# Mutating an antibody Fv against Vibrio ferredoxin-1

The target is ferredoxin-1 from Vibrio: MIHTVQIVPGDVQFEVTSGQTILSAVMSQNIAWPNRCRVGACGACLGKILQGDVSYDLEPVLSERERLEGWVFACLATPQSDIVLTLEG

The starting antibody Fv, numbered sequentially along each chain: VH: QVQLQQSGPGLVKPSQTLSLTCGISGDSITNGINILNWLRQSPSRGLEWLGRTVVHETIYNDYAVSMKSRITINPDTSRNQFSLQLNSVTPEDTAVYYCARDGYYPDTGRLGAFGVWGRGTLVTVSS VL: QSVLTQPPSASGTPGQRVTISCSGSSSNIGRLAVNWYQQVPGKPPKLLIYYDDRRPSGVSDRFSGSKSGTSASLAISGLQSEDEADYYCEALDSRLGDDVFGGGTKLTVL

Modelled complex:
């Protein structure tokens, strides 16, 4: 299943295919996204979901507050719906 | 206590390959996630990050944009070390080269910043 | 040309408070953590501040970091002669994919 991710503010939008992480999709399409470790250890890839859901095959370390505020590790997260997110936490 | 020990030749001729090695003592680079970096410092360019290897179940390497065509960083888990190779050097590659490991910070539960540094190796590129 | 901009020098007298600025952009300081390093001549850099404003153990509370927008600042209170060193800011840049440094600030204690 293919899902659309929209980055706000602005007009950046890209597709994520089944089994692909958000970070993998942006890198394959030359869209800038902060990353460093790519394994959920450093937090550089964090984005904040405003709408939609993600899943993880490899669960990251997020506090309950971070989960409730919508923080996601783009390097590990696979969309389960269309996503609206921001990099401006 | 984690310490980094650098080794490699201090003089390299133009067009040759610069090769350096950084050994880690006090911890195994296969314990958890290790982010291992090479940097350099020169009067003309200041401090520059050259690249990193992220050692986990899958190994990822990233290189500075300016270095991508000439650089290789490899972990050697059996010797608890990682290497730098820089091809086709010119005198502009003369610098002190550092290895560094990302720190772990319990207050964040995350890796980041260059927490542990080697002593540095001056490499002169000269004909 | 460094991606992050620092003044090339700063000075103060013992006991004073000195600040060192670091100016970046929305692709680095504006989104990502700033780290600061102290370098005494002849030694490698030493981590001084991580994640904008946190101190590793062993670093004096005379050192503090702050960030606003795309700029960061290192403050040194109660200036001492041993604070005479070079100071560098650093951050990940999301556009380049590189870690980037400021050009360094040479602090002189008068």
């Amino acid at each position: 299943m293919i899902h659309t991710v929209q980055i706000v503010p602005g007009d950046v939008q890209f597709e994520v295919t089944s089994g692909q992480t958000i970070l993998s999709a942006v890198m394959s399409q030359n869209i800038a996204w902060p990353n460093r470790c790519r394994v959920g250890a450093c937090g550089a890839c964090l984005g904040k979901i405003l709408q939609g859901d993600v899943s993880y095959d490899l669960e990251p370390v997020l506090s309950e507050r971070e989960r409730l505020e919508g923080w996601v590790f783009a390097c590990l997260a696979t969309p389960q719906s269309d996503i609206v997110l921001t990099l401006e936490g | 206590q984690v310490q980094l020990q650098q080794s490699g030749p201090g003089l390299v001729k133009p067009s040759q390959t610069l090769s350096l090695t950084c050994g880690i003592s006090g911890d195994s680079i296969t314990n958890g996630i290790n982010i291992l970096n090479w940097l350099r410092q020169s009067p003309s360019r200041g401090l520059e990050w050259l690249g990193r290897t992220v050692v986990h179940e899958t190994i990822y390497n990233d290189y500075a944009v300016s270095m991508k065509s000439r650089i290789t960083i490899n972990p050697d888990t059996s010797r608890n070390q990682f290497s730098l190779q820089l091809n086709s050097v010119t005198p502009e590659d003369t610098a002190v080269y550092y290895c560094a490991r990302d720190g772990y910070y319990p207050d964040t539960g995350r890796l980041g910043a260059f927490g542990v540094w080697g002593r540095g190796t001056l490499v002169t590129v000269s004909s | 040309q460094s991606v992050l901009t620092q003044p090339p020098s700063a000075s103060g007298t013992p006991g004073q408070r000195v600040t060192i600025s670091c100016s970046g952009s929305s692709s680095n300081i504006g989104r990502l953590a700033v780290n600061w390093y102290q370098q005494v001549p002849g030694k490698p850099p030493k981590l001084l501040i991580y994640y904008d404003d946190r101190r590793p153990s062993g670093v004096s509370d005379r050192f503090s970091g702050s960030k606003s927008g795309t700029s960061a600042s290192l403050a040194i209170s109660g200036l001492q002669s041993e604070d005479e060193a070079d100071y560098y800011c650093e951050a990940l840049d999301s556009r380049l994919g590189d870690d980037v440094f400021g050009g360094g600030t040479k602090l002189t204690v008068l």

Every structure here is computed, and every change in binding is a model's prediction about the interface, not a measurement.

## The heavy-chain loops

The first candidate mutates heavy-chain Arg110 to Phe in CDR-H3, and the modelled interface deteriorates sharply. In the starting design, the arginine lies against target Cys42 and Phe73, hydrogen bonds to the backbone of target Val61, and forms a salt bridge with target Glu66. With phenylalanine, the model cannot settle on a binding arrangement. A ring could supply packing but neither the charge nor the hydrogen bond, which is a likely reason. The starting design remains the parent, the best design so far and the base for the next candidate.

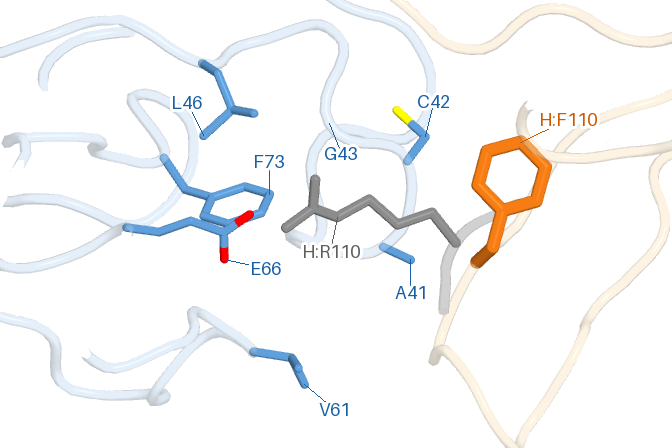
Heavy-chain Arg110 to Phe, with the old side chain in gray, the new one in orange, and target residues including Cys42, Val61, Glu66 and Phe73 in blue. In every panel, a dashed line is a polar contact in that particular model; the text follows the consensus of the predictions, so the two can differ.

Heavy-chain Tyr60 to Pro, in CDR-H2, leaves the prediction about level. Tyrosine rests on target Arg38 and Val39, whereas the proline variant makes a backbone hydrogen bond to Arg38. Neighbouring heavy-chain Ile59 picks up the contact with Val39, perhaps compensating for the missing ring. The mutation is not kept.

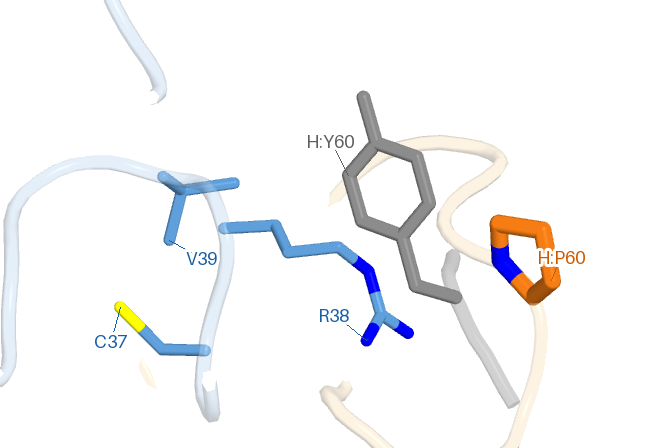
Heavy-chain Tyr60 to Pro beside target Cys37, Arg38 and Val39.

## Around target Arg36

With light-chain Asp99 to Glu in CDR-L3, the modelled interface improves. Both acids form a salt bridge with target Arg36, but glutamate reaches one carbon farther and may meet it at a better angle. Nearby, heavy-chain Ile35 gains contact with Arg36, while heavy-chain Asp102 loses its salt bridge to it, so the contacts alone do not settle the cause. This candidate becomes the parent.

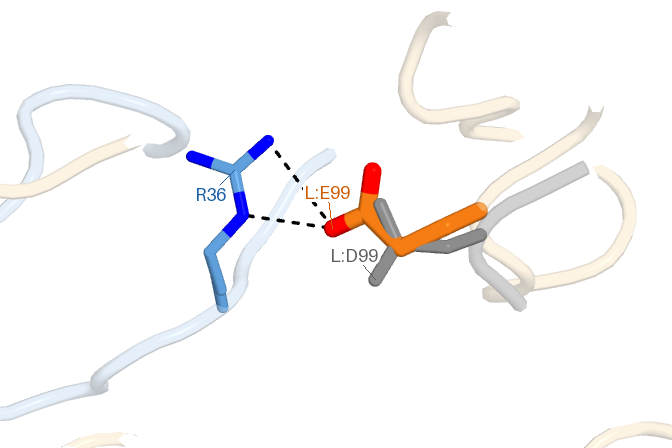
Light-chain Asp99 to Glu beside target Arg36.

The next candidate pairs heavy-chain Arg52 to Gly in CDR-H2 with light-chain Leu92 to Ile in CDR-L3, and it comes out behind in the prediction. Arg52 sits against target Arg36, bringing like charges close together. Glycine removes that possible repulsion, but also the packing. Ile92 leans on Arg36, where leucine only grazed the target.

Elsewhere, heavy-chain Asn37 and Tyr60 gain hydrogen bonds to target Arg36 and Arg38, respectively. However, heavy-chain Ile35 leaves Arg36 and heavy-chain Asp62 loses its salt bridge to Arg38. The losses may outweigh the gains, though neither mutation can be blamed alone. Both are dropped.

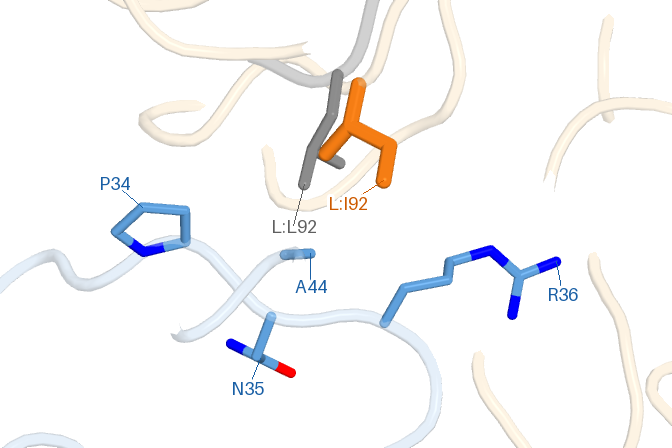
Light-chain Leu92 to Ile near target Pro34, Asn35, Arg36 and Ala44.

## Along target Cys37, Arg38 and Val39

Heavy-chain His56 to Phe and Tyr60 to Ile, both in CDR-H2, together come out ahead in the prediction. Their partners stay the same: position 56 touches target Val39, and position 60 touches target Arg38. Light-chain Leu92 gains contact with target Arg36 as heavy-chain Ile35 loses it. More hydrophobic side chains plausibly suit the valine and the carbon stem of the arginine, but the credit belongs to the pair. Both join Glu99 in the parent.

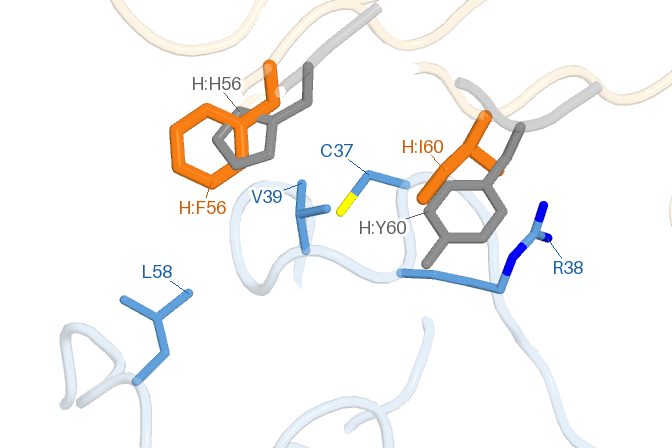
Heavy-chain His56 to Phe and Tyr60 to Ile with target Cys37, Arg38, Val39 and Leu58.

Combining heavy-chain Phe56 to Arg with light-chain Leu92 to Thr puts the candidate far behind in the prediction. In the parent, Phe56 covers target Val39, and Leu92 lies along target Asn35 and Arg36. The variant has no reliable docked structure to inspect. Placing a charge beside valine could be costly, as could shortening leucine to a polar residue, and the two effects cannot be separated. The parent stands.

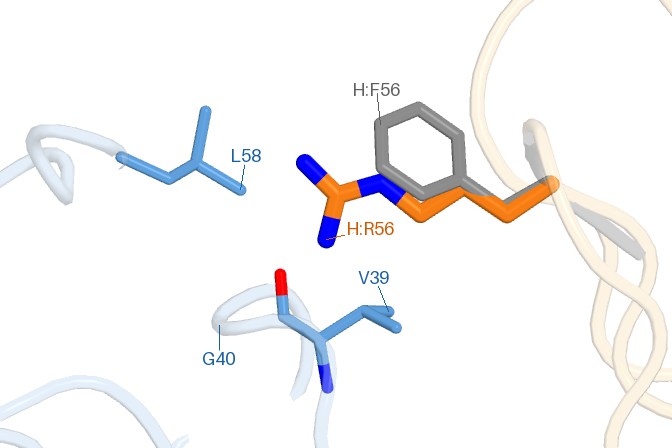
Heavy-chain Phe56 to Arg, laid onto the parent's pose, near target Val39, Gly40 and Leu58.

After heavy-chain Ile35 to Thr in CDR-H1, the modelled interface deteriorates. Isoleucine only brushes target Cys37, and threonine makes no consistent contact. So small a difference hardly explains the result, although the larger hydrophobic residue may help support the surrounding loops. Ile35 stays.

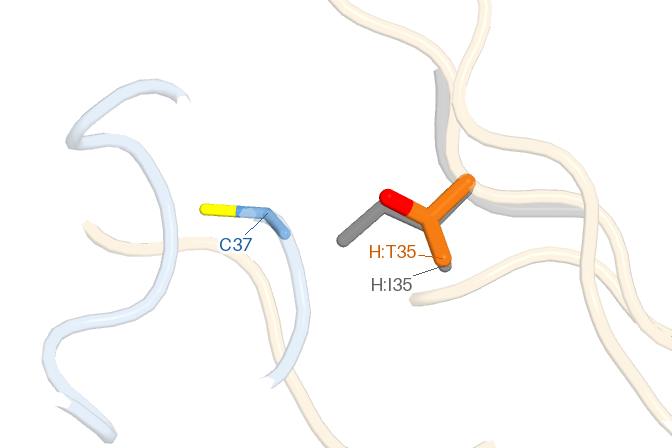
Heavy-chain Ile35 to Thr beside target Cys37.

## The first light-chain loop

Light-chain Leu32 to Gln, in CDR-L1, comes out behind in the prediction. Leucine sits against the ring of target Pro34. Glutamine instead hydrogen bonds to the backbone of target Ala44, and light-chain Leu92 loses its contact with target Asn35. An amide must shed water to make such a bond, so the exchange may not repay the lost nonpolar packing. The parent keeps leucine.

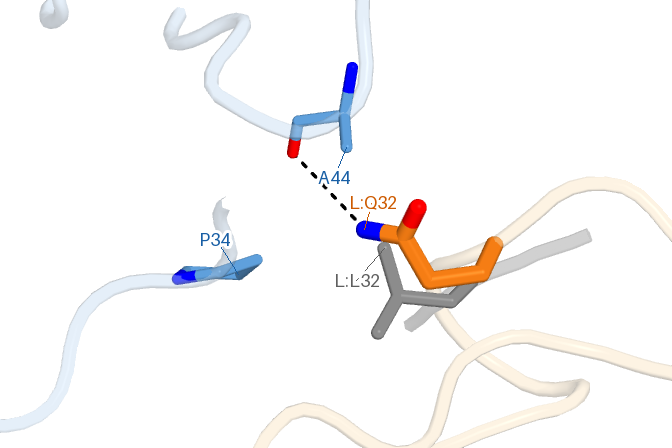
Light-chain Leu32 to Gln with target Pro34 and Ala44.

In the same loop, light-chain Gly30 to Tyr makes little difference to the prediction. Glycine has no lasting contact with the target, and even the much larger tyrosine merely skims target Glu88. The ring seems to find too little surface to matter, and it is not carried forward.

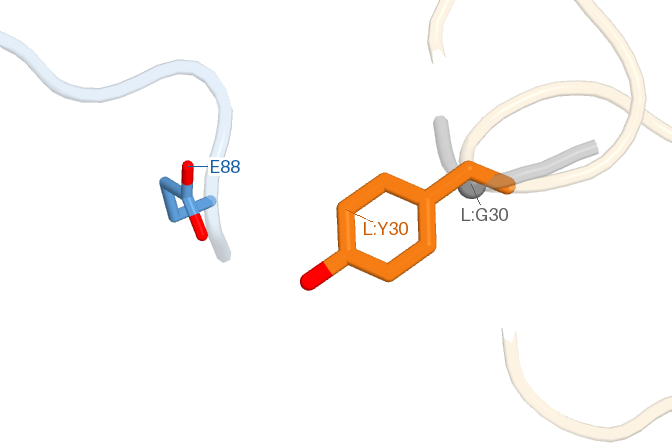
Light-chain Gly30 to Tyr near target Glu88.

## Charged partners of target Arg36 and Glu66

When heavy-chain Arg52 to Tyr is tried, the modelled interface deteriorates. Tyrosine keeps the packing against target Arg36, removes the like-charge pairing and adds a hydrogen bond to that residue's backbone. Arg36 also gains a hydrogen bond with heavy-chain Asn37, a salt bridge with heavy-chain Asp102 and packing from light-chain Glu99.

Against all this, light-chain Leu92 loses touch with target Asn35 and Arg36. That may matter, but the contacts do not clearly account for the outcome. An apparent charge conflict is not always worth removing, and Arg52 stays.

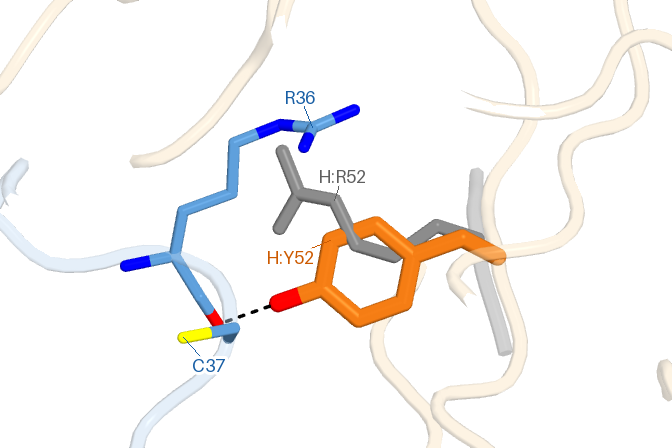
Heavy-chain Arg52 to Tyr beside target Arg36 and Cys37.

Light-chain Glu99 to Trp falls far behind in the prediction. Glutamate forms a salt bridge with target Arg36, and with tryptophan the model finds no dependable placement for the antibody. Since both aspartate and glutamate support a modelled complex, the likely problem is the lost negative charge, the added bulk, or both. Glu99 is retained.

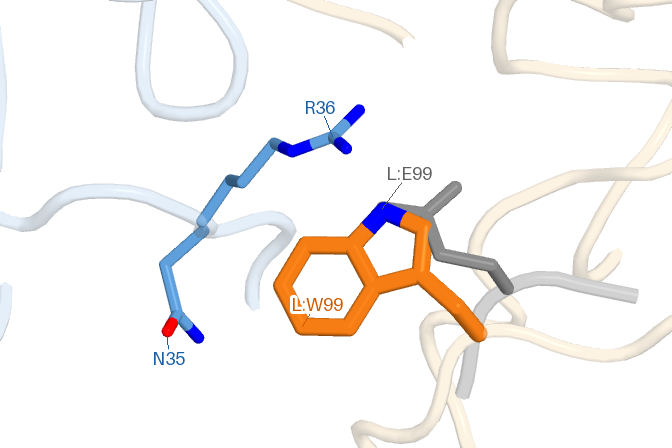
Light-chain Glu99 to Trp with target Asn35 and Arg36.

Heavy-chain Arg110 to Asn comes with light-chain Leu92 to Val, and the modelled interface deteriorates severely. The complex is too uncertain to show new contacts. Asparagine is neutral and probably too short to span target Cys42, Phe73, Val61 and Glu66 as arginine does, while valine has less reach than leucine toward target Asn35 and Arg36. The earlier phenylalanine result casts suspicion on losing Arg110, but a cost at position 92 cannot be excluded. Neither mutation is kept.

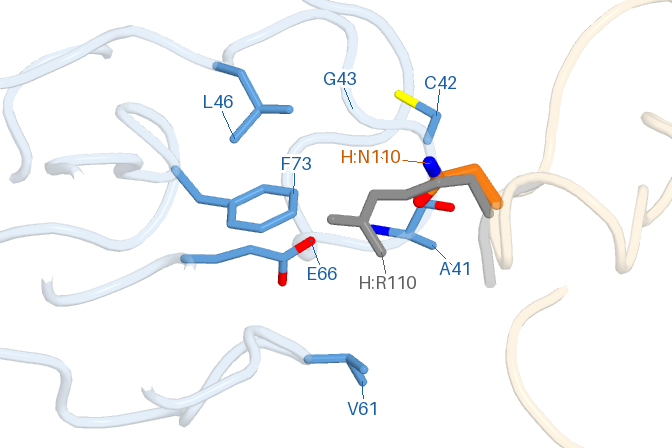
Heavy-chain Arg110 to Asn among target residues including Cys42, Val61, Glu66 and Phe73.

## CDR-L3 and CDR-H1

Light-chain Ser94 to Tyr, in CDR-L3, comes out ahead in the prediction. Serine touches target Pro34, while tyrosine extends over both Pro34 and Ala32. Aromatic rings often sit well against proline, so broader coverage of this nonpolar patch is a reasonable explanation.

The neighbours adjust too. Light-chain Leu32 shifts from target Pro34 to Ala44, light-chain Arg31 gains a hydrogen bond to the backbone of target Leu46, and light-chain Leu92 leaves target Asn35. Tyr94 enters the parent.

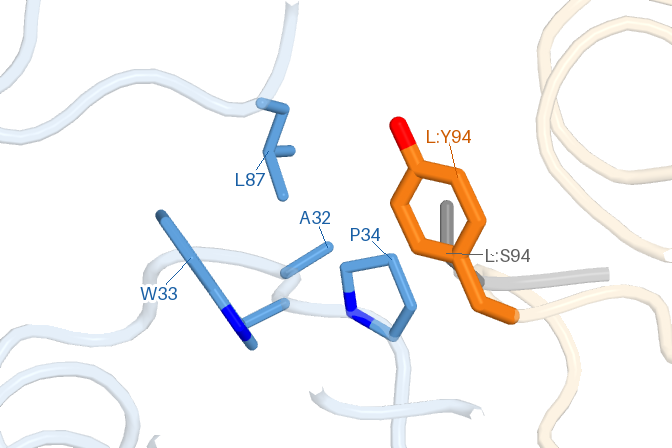
Light-chain Ser94 to Tyr with target Ala32, Trp33, Pro34 and Leu87.

Farther along CDR-L3, light-chain Gly97 to Ser leaves the modelled interface essentially unchanged. Neither residue holds a contact with the target, so the added hydroxyl appears to have no partner there. The parent keeps glycine.

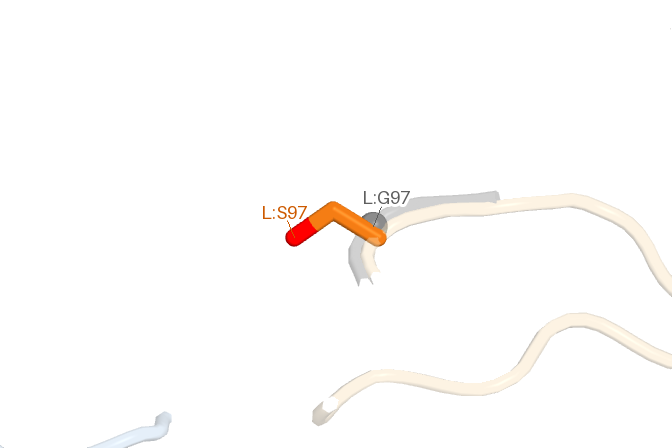
Light-chain Gly97 to Ser, with no target residue close enough to draw.

Heavy-chain Gly32 to Ser in CDR-H1, together with light-chain Gly97 to Ser, also comes out about even in the prediction. Neither position engages the target consistently before or after, which fits the lack of effect. Neither serine is adopted.

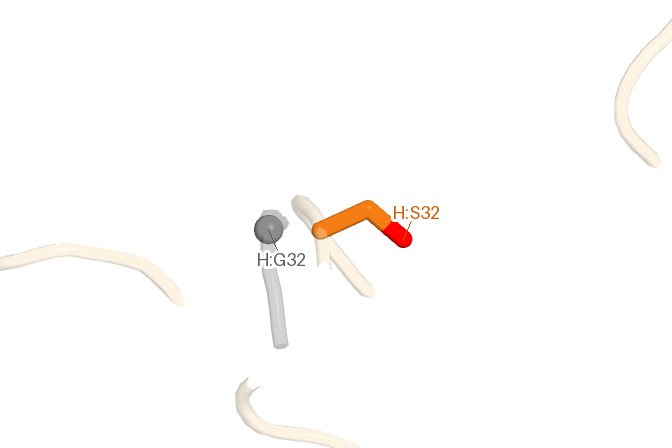
Heavy-chain Gly32 to Ser, with no target residue near enough to show.

## The whole interface

The best design carries heavy-chain His56 to Phe and Tyr60 to Ile, plus light-chain Ser94 to Tyr and Asp99 to Glu. It comes out far ahead of the start in the prediction, and its interface is modelled with confidence.

Its sequence is: VH: QVQLQQSGPGLVKPSQTLSLTCGISGDSITNGINILNWLRQSPSRGLEWLGRTVVFETIINDYAVSMKSRITINPDTSRNQFSLQLNSVTPEDTAVYYCARDGYYPDTGRLGAFGVWGRGTLVTVSS VL: QSVLTQPPSASGTPGQRVTISCSGSSSNIGRLAVNWYQQVPGKPPKLLIYYDDRRPSGVSDRFSGSKSGTSASLAISGLQSEDEADYYCEALDYRLGDEVFGGGTKLTVL

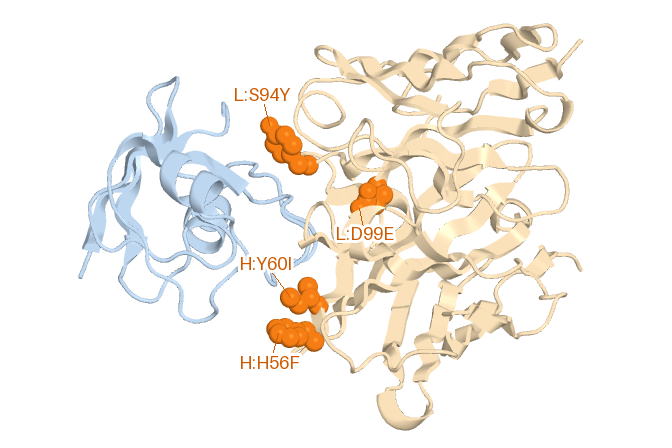
The final complex, with the target in pale blue, the antibody in pale orange, and side chains that differ from the start as orange spheres.

Against this ferredoxin, the predictions favor well-placed complementary charges. Heavy-chain position 110 calls for arginine, which combines a salt bridge to target Glu66 with packing and a backbone hydrogen bond. Light-chain position 99 calls for an acid facing target Arg36, preferably glutamate. In the final model, heavy-chain Asp102 also pairs with Arg36 and heavy-chain Asp62 with target Arg38, though neither acid is tested by mutation.

Around those charges, the predictions favor hydrophobic coverage: heavy-chain Phe56 and Ile60 together along target Arg38, Val39 and Leu58, light-chain Tyr94 over target Ala32 and Pro34, and light-chain Leu32 beside target Ala44.

They disfavor replacing heavy-chain Arg110, putting a bulky neutral residue at light-chain 99, or making light-chain Leu32 or heavy-chain Ile35 polar. They also favor keeping heavy-chain Arg52 despite its positively charged neighbour. The substitutions tried at glycines with little access to the target bring no predicted gain.